# Mutating an antibody Fv against a Methylobacterium DUF6894 protein

Target, a DUF6894 domain-containing protein from Methylobacterium: MPRYFFDIHDGEFLQDKDGLELANLSAARAEARRALTGLIGCCDEAKDAAHVRVDVRCEGGQRLLAATLLLVVEDIQAASLP

Starting Fv: VH: EVQLVESGGGLVQPGGSLRLSCAASGFTLDSRWMHWVRQAPGKGLEWVASIKASRGSISYADSVKGRFTISADTSKNTAYLQMNSLRAEDTAVYYCARATLHLDHLKISQYFAYWGQGTLVTVSS VL: DIQMTQSPSSLSASVGDRVTITCRASQSVSSNFLAWYQQKPGKAPKLLIYSTNKLQSGVPSRFSGSRSGTDFTLTISSLQPEDFATYYCQQQVDLYPWTFGQGTKVELK

Folding the sequences together gives this model.
């Protein structure tokens, strides 16, 4: 099975040195999505705006896809509220 | 060289407050996970709170939620622990630690490779 | 929450002995996210092993880690005078809480 590497960008860069053996790129895409949701949902508090990115590489080092998850929380208030 | 230096410990009465500082050098702390870990006299280690300043991510142990606040001032490269409503059971040496991350099968773990010397907090009437 | 129970709570040993310390997770875990720390009186903990069996830089090769099911083991193959200390395991599962074992004190016989 091909080996795919999942580099994480979350304010700092974490290079995947181990990788995962997965059936194909479609499986790697699914794993990237799952990893992104796990990274965003981690904590008691967080900023109202955040983004994390996962880059998927093949064994030869070529970047195959990048997935980014963006979270934005906005207050909905009228400017005239007392 | 990575260094962490805690300060601000001391004697305080129950119900009182203290602010601990963790001054970091040899790295910029804003994108790193920083932690407070405490150890009551003669007891084991207990995780207290964590912050990743760049993302504003914060977590607390149940024993301190609502009483303690972790923060960071990235311009001073310093993490803080504001401790309010202190209790006798909060008496401990408080350590500051920087996590090192390990990625294994798309899961990230944190282990504490860097520790400060600790600062003693005594809560006594 | 996953609780970590260390055994034994203390032990006495002689220089040159093989020492084994166990840390048991209260539930089956799918990851190898366990670390071992050494702490001497009045000092901060020192990381020995991360990821179950990986030696931290500068740690002597007499220290090793292993896993069988929910049991994680720290082994000191030939105890040295500087190894008399208290040892803690630490596991992180699904972000937090970070859980430490209660400690194992290794004393000179």
């Amino acid at each position: 099975m091909p080996r795919y590497f999942f580099d994480i960008h979350d304010g700092e860069f974490l290079q995947d040195k181990d990788g995962l053996e997965l059936a194909n790129l479609s499986a790697a895409r699914a794993e990237a999505r799952r990893a992104l949701t796990g990274l965003i949902g981690c904590c008691d508090e967080a900023k109202d705006a955040a983004h994390v990115r996962v880059d998927v590489r093949c064994e030869g080092g070529q970047r195959l896809l990048a997935a980014t998850l963006l979270l934005v929380v906005e207050d909905i208030q009228a400017a005239s509220l007392p | 060289e990575v260094q962490l230096v805690e300060s601000g410990g001391g004697l305080v009465q129950p119900g009182g407050s203290l602010r601990l500082s963790c001054a970091a050098s040899g790295f910029t702390l804003d994108s790193r996970w920083m932690h407070w870990v405490r150890q009551a006299p003669g007891k084991g280690l207990e995780w207290v709170a964590s912050i990743k300043a760049s993302r504003g991510s914060i977590s607390y142990a149940d024993s301190v939620k609502g009483r303690f606040t972790i923060s960071a001032d990235t311009s001073k490269n310093t993490a803080y622990l504001q401790m309010n409503s202190l209790r006798a059971e909060d008496t401990a040496v408080y350590y500051c630690a920087r996590a090192t991350l390990h990625l294994d099968h798309l899961k990230i773990s944190q282990y504490f490779a860097y520790w400060g010397q600790g600062t003693l907090v005594t809560v006594s009437s | 929450d996953i609780q970590m129970t260390q055994s034994p709570s203390s032990l006495s040993a002689s220089v040159g002995d093989r020492v084994t310390i166990t840390c048991r997770a209260s539930q089956s875990v799918s990851s190898n996210f366990l670390a071992w720390y050494q702490q001497k009186p009045g000092k901060a903990p020192k990381l020995l092993i991360y990821s179950t069996n990986k030696l931290q830089s500068g740690v002597p090769s007499r220290f090793s880690g292993s896993r069988s099911g929910t049991d994680f083991t720290l082994t000191i193959s030939s105890l040295q005078p500087e190894d008399f200390a208290t040892y803690y395991c630490q596991q992180q599962v699904d972000l937090y809480p970070w859980t430490f074992g209660q400690g194992t004190k290794v004393e000179l016989k």

The site combined an acidic stretch around Asp10, Glu12 and Asp18, hydrophobic side chains including Phe6, Ile8, Leu14 and Leu20, and a loop running from Cys42 to Lys47. All structures and effects on binding here came from prediction, with no laboratory testing.

HC and LC mark the binder's heavy and light chains, each numbered sequentially; unprefixed residues belong to the target. Each mutant was built on and compared with the template, the best design so far.

## HC Arg55Val + HC Ile108Val

HC Arg55, in CDR-H2, formed a salt bridge with Asp10 and hydrogen-bonded to the Leu39 and Lys47 backbones. HC Ile108, in CDR-H3, packed against Ile8 and Leu14.

The mutant was predicted to bind far less strongly than the template. No reliable pose emerged, but valine plausibly lacked arginine's reach and charge.

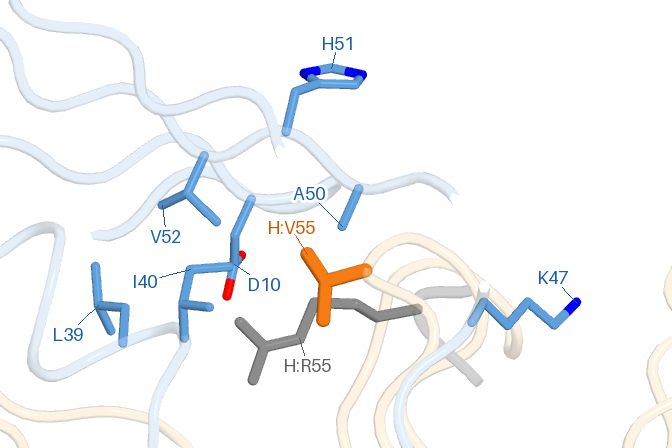
HC Arg55Val near Asp10, Leu39 and Lys47, with the old side chain gray, the new one orange and target residues blue. Dashes in these pictures mark polar contacts in a single prediction; some don't hold up in repeat predictions, and the text doesn't count them.

## HC Arg55Val + HC Ser59Lys + HC Ile108Tyr

Here the same two positions changed along with HC Ser59, which grazed Cys43 and Asp44.

This combination greatly worsened predicted binding and left the pose uncertain. The recurring loss of HC Arg55 was one suspect, though HC Ile108 had also gone both times.

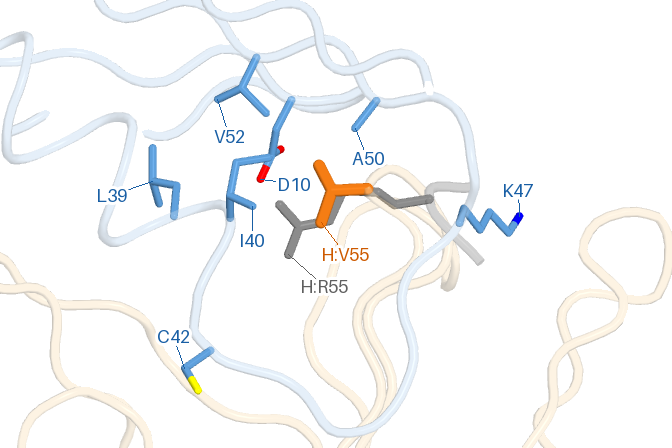
HC Arg55Val beside Asp10, Leu39, Ile40 and Lys47.

## HC Arg32Asn + HC Ser59Gly + HC His105Asn

HC Arg32, in CDR-H1, paired with Glu12, HC Ser59 made only glancing contact, and HC His105 rested on Leu20.

The modelled hold on the target loosened. With no dependable pose, the lost charge pair was only a possible explanation.

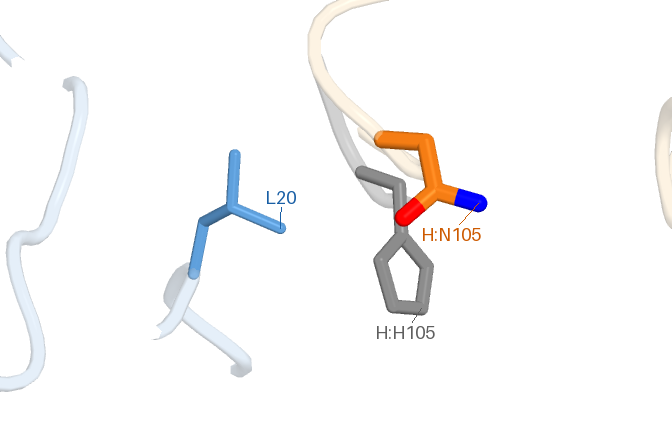
HC His105Asn beside Leu20.

## HC Ser54Gly + HC Ser57Ile

In CDR-H2, HC Ser54 hydrogen-bonded to Lys47 through its backbone, and HC Ser57 lay against Cys43.

The mutant was computed to bind about as strongly as the template, which stayed in place. The pose shifted: HC Gly54 kept a backbone bond to Lys47, HC Ile57 met Ile40 and Gly41, and HC Asp30 paired with Lys47. HC Trp33 lost Cys43 and HC Lys52 lost some contact with Asp10, so gains and losses apparently cancelled.

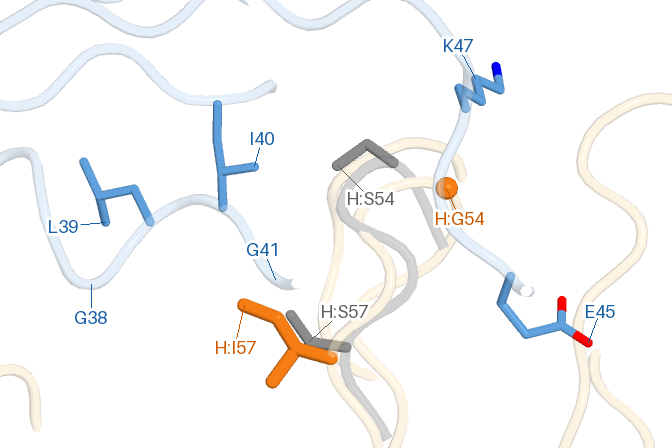
HC Ser54Gly + HC Ser57Ile near Ile40, Gly41 and Lys47, with the old binder laid onto the new pose.

## HC Ser54Asn + HC Gly56Ala + HC Leu103Val

HC Ser54 had its backbone bond to Lys47, HC Gly56 brushed Glu45 through Lys47, and HC Leu103 packed against Ile8, Leu14 and Asp16.

These mutations worsened predicted binding, and no trustworthy pose resulted. Valine may have been too short for the hydrophobic patch, or the CDR-H2 turn may have been strained.

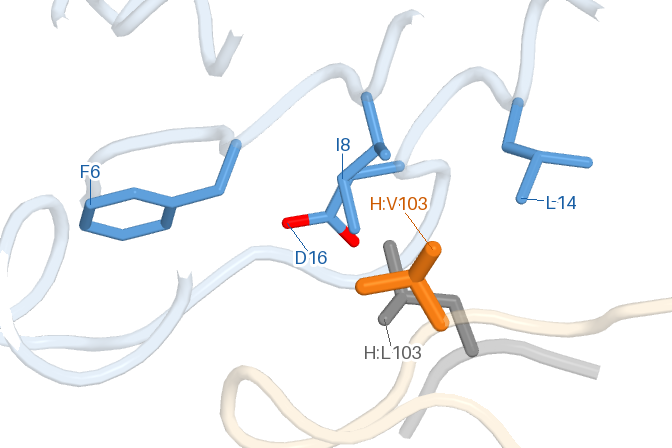
HC Leu103Val among Phe6, Ile8, Leu14 and Asp16.

## HC Ser31Leu + LC Tyr96Asp

HC Ser31 touched Gly11, while LC Tyr96, in CDR-L3, hydrogen-bonded to Asp44.

The predicted grip weakened. HC Leu31 still touched Gly11, but LC Asp96 found no lasting contact. Replacing a hydrogen-bond donor with an acid near Asp44 probably outweighed small gains elsewhere.

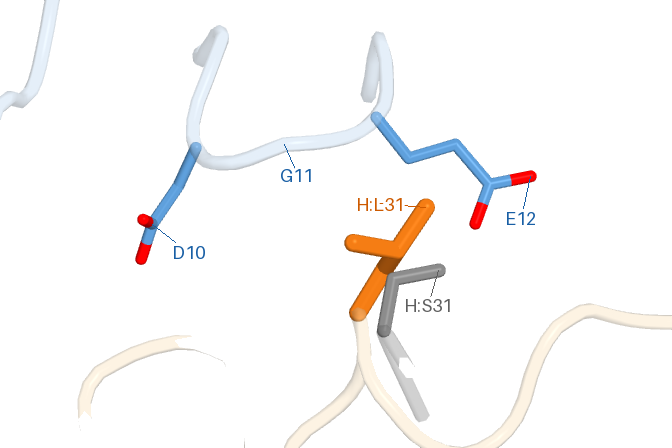
HC Ser31Leu near Asp10, Gly11 and Glu12.

## HC Ser59Asn + HC Leu106Asn

HC Ser59 skimmed Cys43 and Asp44, and HC Leu106 sat against Phe6, Leu20 and Glu31.

Predicted binding was about level with the template, which was retained. HC Asn59 packed against Cys43 and bonded to the Asp44 backbone. HC Asn106 hydrogen-bonded to Glu31 but left Phe6 and Leu20, suggesting an even trade of hydrophobic for polar contacts.

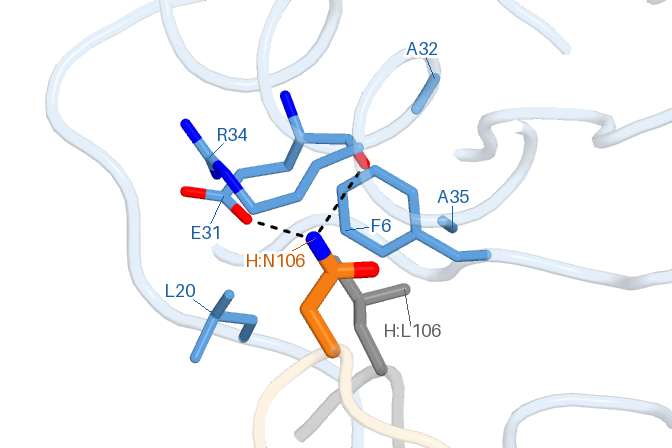
HC Leu106Asn near Phe6, Leu20 and Glu31.

## HC Arg55Met + HC Gly56Asn

HC Arg55 linked Asp10, Leu39 and Lys47, while HC Gly56 lightly touched the Glu45 to Lys47 segment.

The pair sharply worsened computed binding, with no credible pose. Methionine is long but, like valine, lacks arginine's charge and side-chain donors. That could explain every HC Arg55 replacement, although none was tested alone.

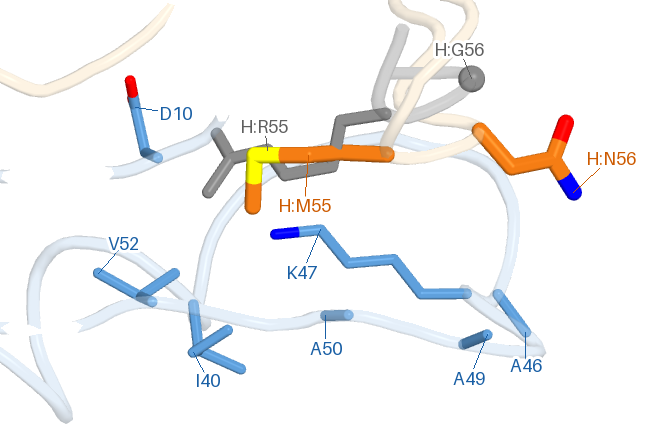
HC Arg55Met + HC Gly56Asn near Asp10, Ala46 and Lys47.

## HC Trp33Ile + HC Asp104Thr + LC Tyr96Trp

HC Trp33 packed against Cys43, HC Asp104 sat near the like-charged Asp18, and LC Tyr96 bonded to Asp44.

The modelled hold slackened. HC Ile33 had no steady partner, HC Thr104 only grazed Asp18, and LC Trp96 exchanged the hydrogen bond for packing on Cys42. Those losses likely outweighed any relief from repulsion.

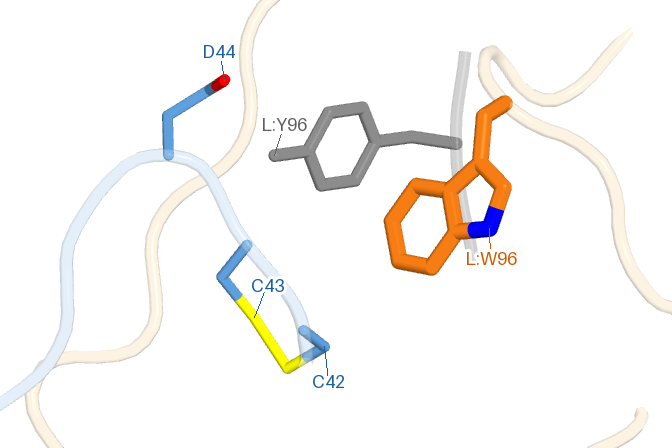
LC Tyr96Trp beside Cys42, Cys43 and Asp44.

## HC Leu101Arg + LC Leu95Arg

HC Leu101, in CDR-H3, lay against Leu14, and LC Leu95 against Cys42.

The mutant was predicted to bind more strongly and became the template. HC Arg101 kept the Leu14 contact and added salt bridges to Asp10 and Glu12, whereas LC Arg95 only brushed Gly38 and Gly41. The new charge pairs were the likelier cause, though the mutations were not separated.

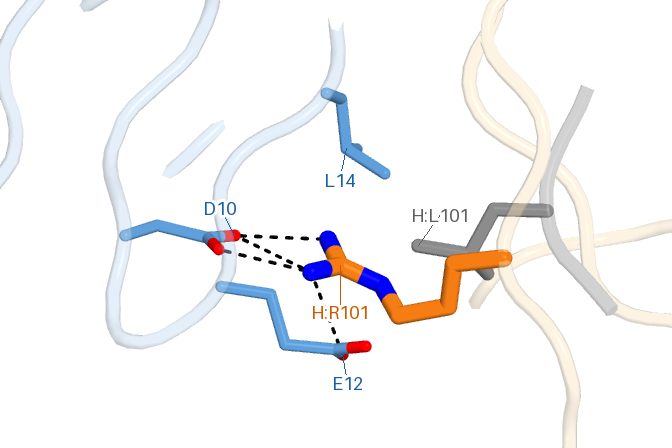
HC Leu101Arg with Asp10, Glu12 and Leu14.

## HC Lys52Arg + HC Asp104Ser + LC Asn32Tyr

HC Lys52 paired with Asp10 and Glu12 and bonded to the Asp10 backbone. HC Asp104 still faced Asp18, and LC Asn32 had no stable target contact.

The trio improved predicted binding and was carried forward. HC Arg52 preserved lysine's interactions, LC Tyr32 found no steady partner, and HC Ser104 hydrogen-bonded to Asp18. Turning repulsion into a hydrogen bond probably helped, as may HC Trp33 regaining the Cys43 contact lost in the previous step.

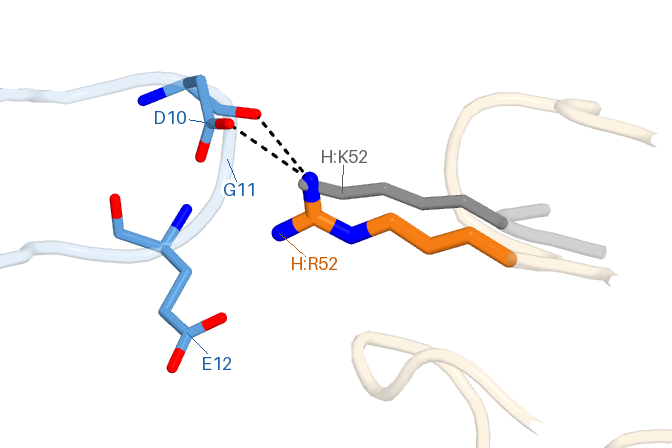
HC Lys52Arg beside Asp10, Gly11 and Glu12.

## HC Arg101Asn + HC Leu106Phe + LC Arg95His

HC Arg101 bridged Asp10 and Glu12, and HC Leu106 packed against Phe6, Glu31 and Ala35. LC Arg95 by now bonded to the Gly38 and Gly41 backbones and touched Cys42.

The computed hold became much looser, without a reliable pose. Removing two arginines facing an acidic target may have been costly, and phenylalanine may have crowded the helix.

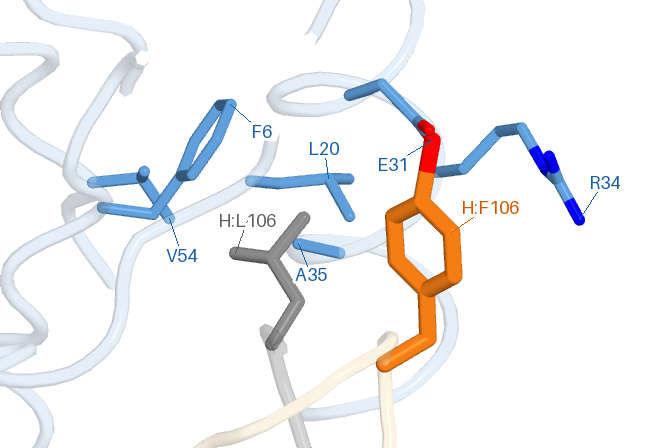
HC Leu106Phe near Phe6, Leu20, Glu31 and Ala35.

## HC Arg101His + HC His105Phe

Besides its two salt bridges, HC Arg101 touched Leu14; HC His105 leaned on Leu20.

The mutant was expected to bind far less strongly than the template, and its pose was unresolved. Histidine, shorter and mostly neutral, presumably could not sustain both salt bridges.

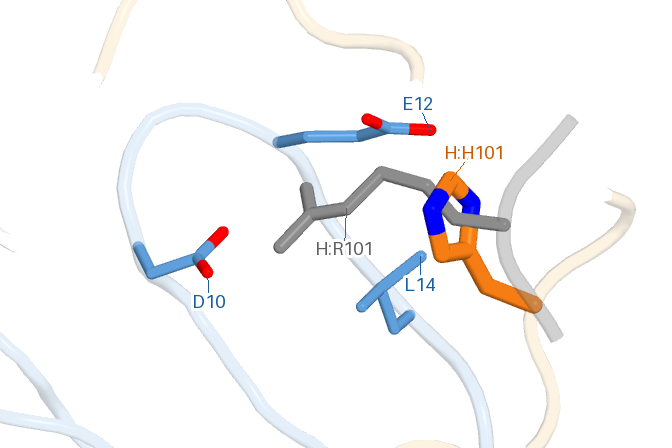
HC Arg101His near Asp10, Glu12 and Leu14.

## HC Arg52Met + HC His105Gly

HC Arg52 paired with Asp10 and Glu12 and bonded to the Asp10 backbone, while HC His105 contacted Leu20.

This pair improved modelled binding, giving a new template. HC Met52 gave up the salt bridges and packed against Gly11. HC Gly105 made a backbone hydrogen bond to Asp16, and its neighbours gained packing on Gln15 and Asp18. Glycine may have let CDR-H3 settle closer, while HC Arg32 and HC Arg101 perhaps made another positive charge redundant.

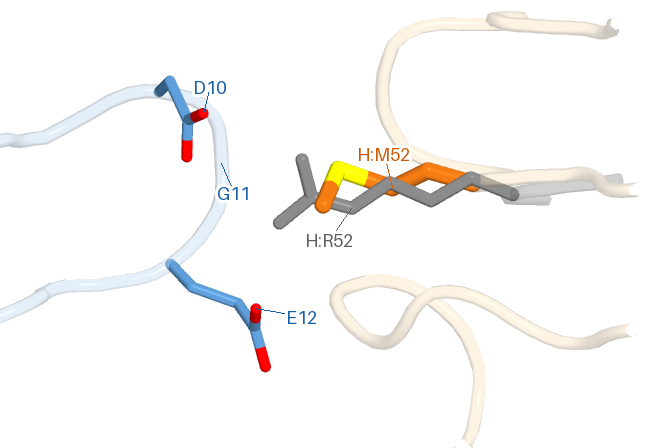
HC Arg52Met beside Asp10, Gly11 and Glu12.

## HC Ser104Phe + HC Gly105Ala

HC Ser104 touched and hydrogen-bonded to Asp18, and the HC Gly105 backbone bonded to Asp16.

The predicted hold loosened. HC Phe104 merely packed against Asp18, and HC Ala105 against Leu20. Nonpolar contact seemingly did not repay the two lost hydrogen bonds.

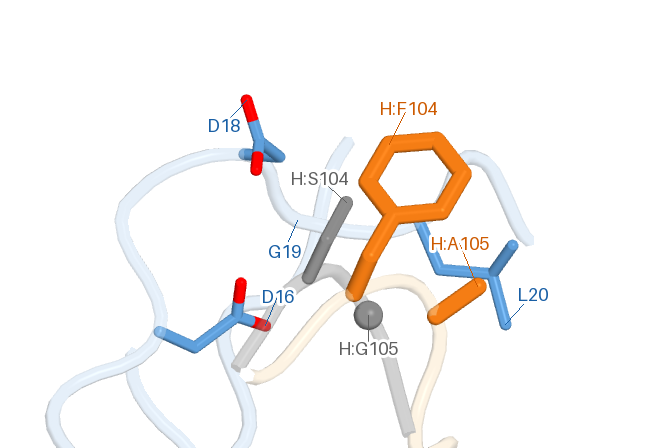
HC Ser104Phe + HC Gly105Ala near Asp16, Asp18 and Leu20.

## HC Ser57Thr + HC Arg101Tyr

HC Ser57 rested on Cys43, and HC Arg101 engaged Asp10, Glu12 and Leu14.

The mutant was computed to bind much less strongly than the template, with no dependable pose. Since HC Ser57Ile had been tolerated in an earlier pair, the lost arginine charge was the likelier cause.

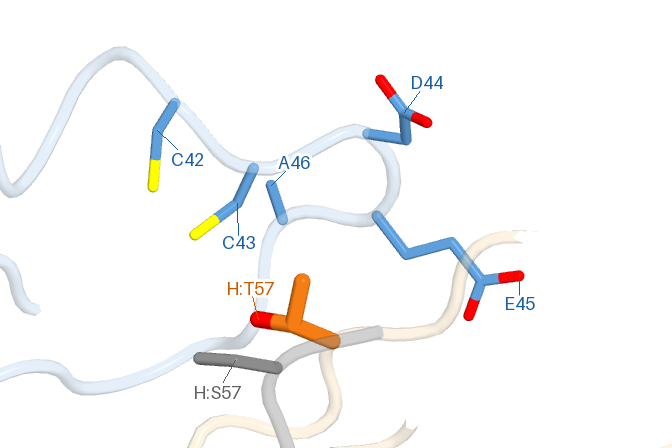
HC Ser57Thr beside Cys43, Asp44 and Glu45.

## The final design and what the predictions favored

The best design came from the HC Arg52Met + HC His105Gly mutant: VH: EVQLVESGGGLVQPGGSLRLSCAASGFTLDSRWMHWVRQAPGKGLEWVASIMASRGSISYADSVKGRFTISADTSKNTAYLQMNSLRAEDTAVYYCARATRHLSGLKISQYFAYWGQGTLVTVSS VL: DIQMTQSPSSLSASVGDRVTITCRASQSVSSYFLAWYQQKPGKAPKLLIYSTNKLQSGVPSRFSGSRSGTDFTLTISSLQPEDFATYYCQQQVDRYPWTFGQGTKVELK

Relative to the start, it carried HC Lys52Met + HC Leu101Arg + HC Asp104Ser + HC His105Gly + LC Asn32Tyr + LC Leu95Arg. It was predicted to bind far better, with a confidently modelled interface.

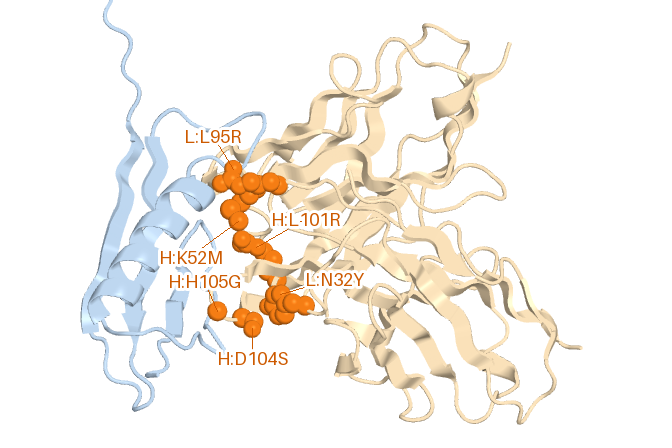
The final complex, with the target pale blue, the binder pale orange and side chains that differ from the start as orange spheres.

The predictions favored arginine at HC 101 and HC 32, facing the Asp10 and Glu12 patch, and at HC 55, which ended up bonding to the Asp10, Leu39 and Lys47 backbones. HC 52 did not need a charge in the final setting.

Aliphatic side chains at HC 103, HC 106 and HC 108 covered Phe6, Ile8, Leu14 and Leu20, although asparagine was tolerated at HC 106 in one pair. Near Asp16 and Asp18, the models favored a small donor at HC 104 and glycine at HC 105. HC Trp33 and HC Ser57 held Cys43, while HC Ile58, HC Tyr60 and HC Lys65 secured Asp44 and Glu45.

Bearing in mind that mutations always came in groups, the predictions argued against removing HC Arg55 or HC Arg101, placing acids near Asp18 or Asp44, and adding bulk at HC 104 and HC 105.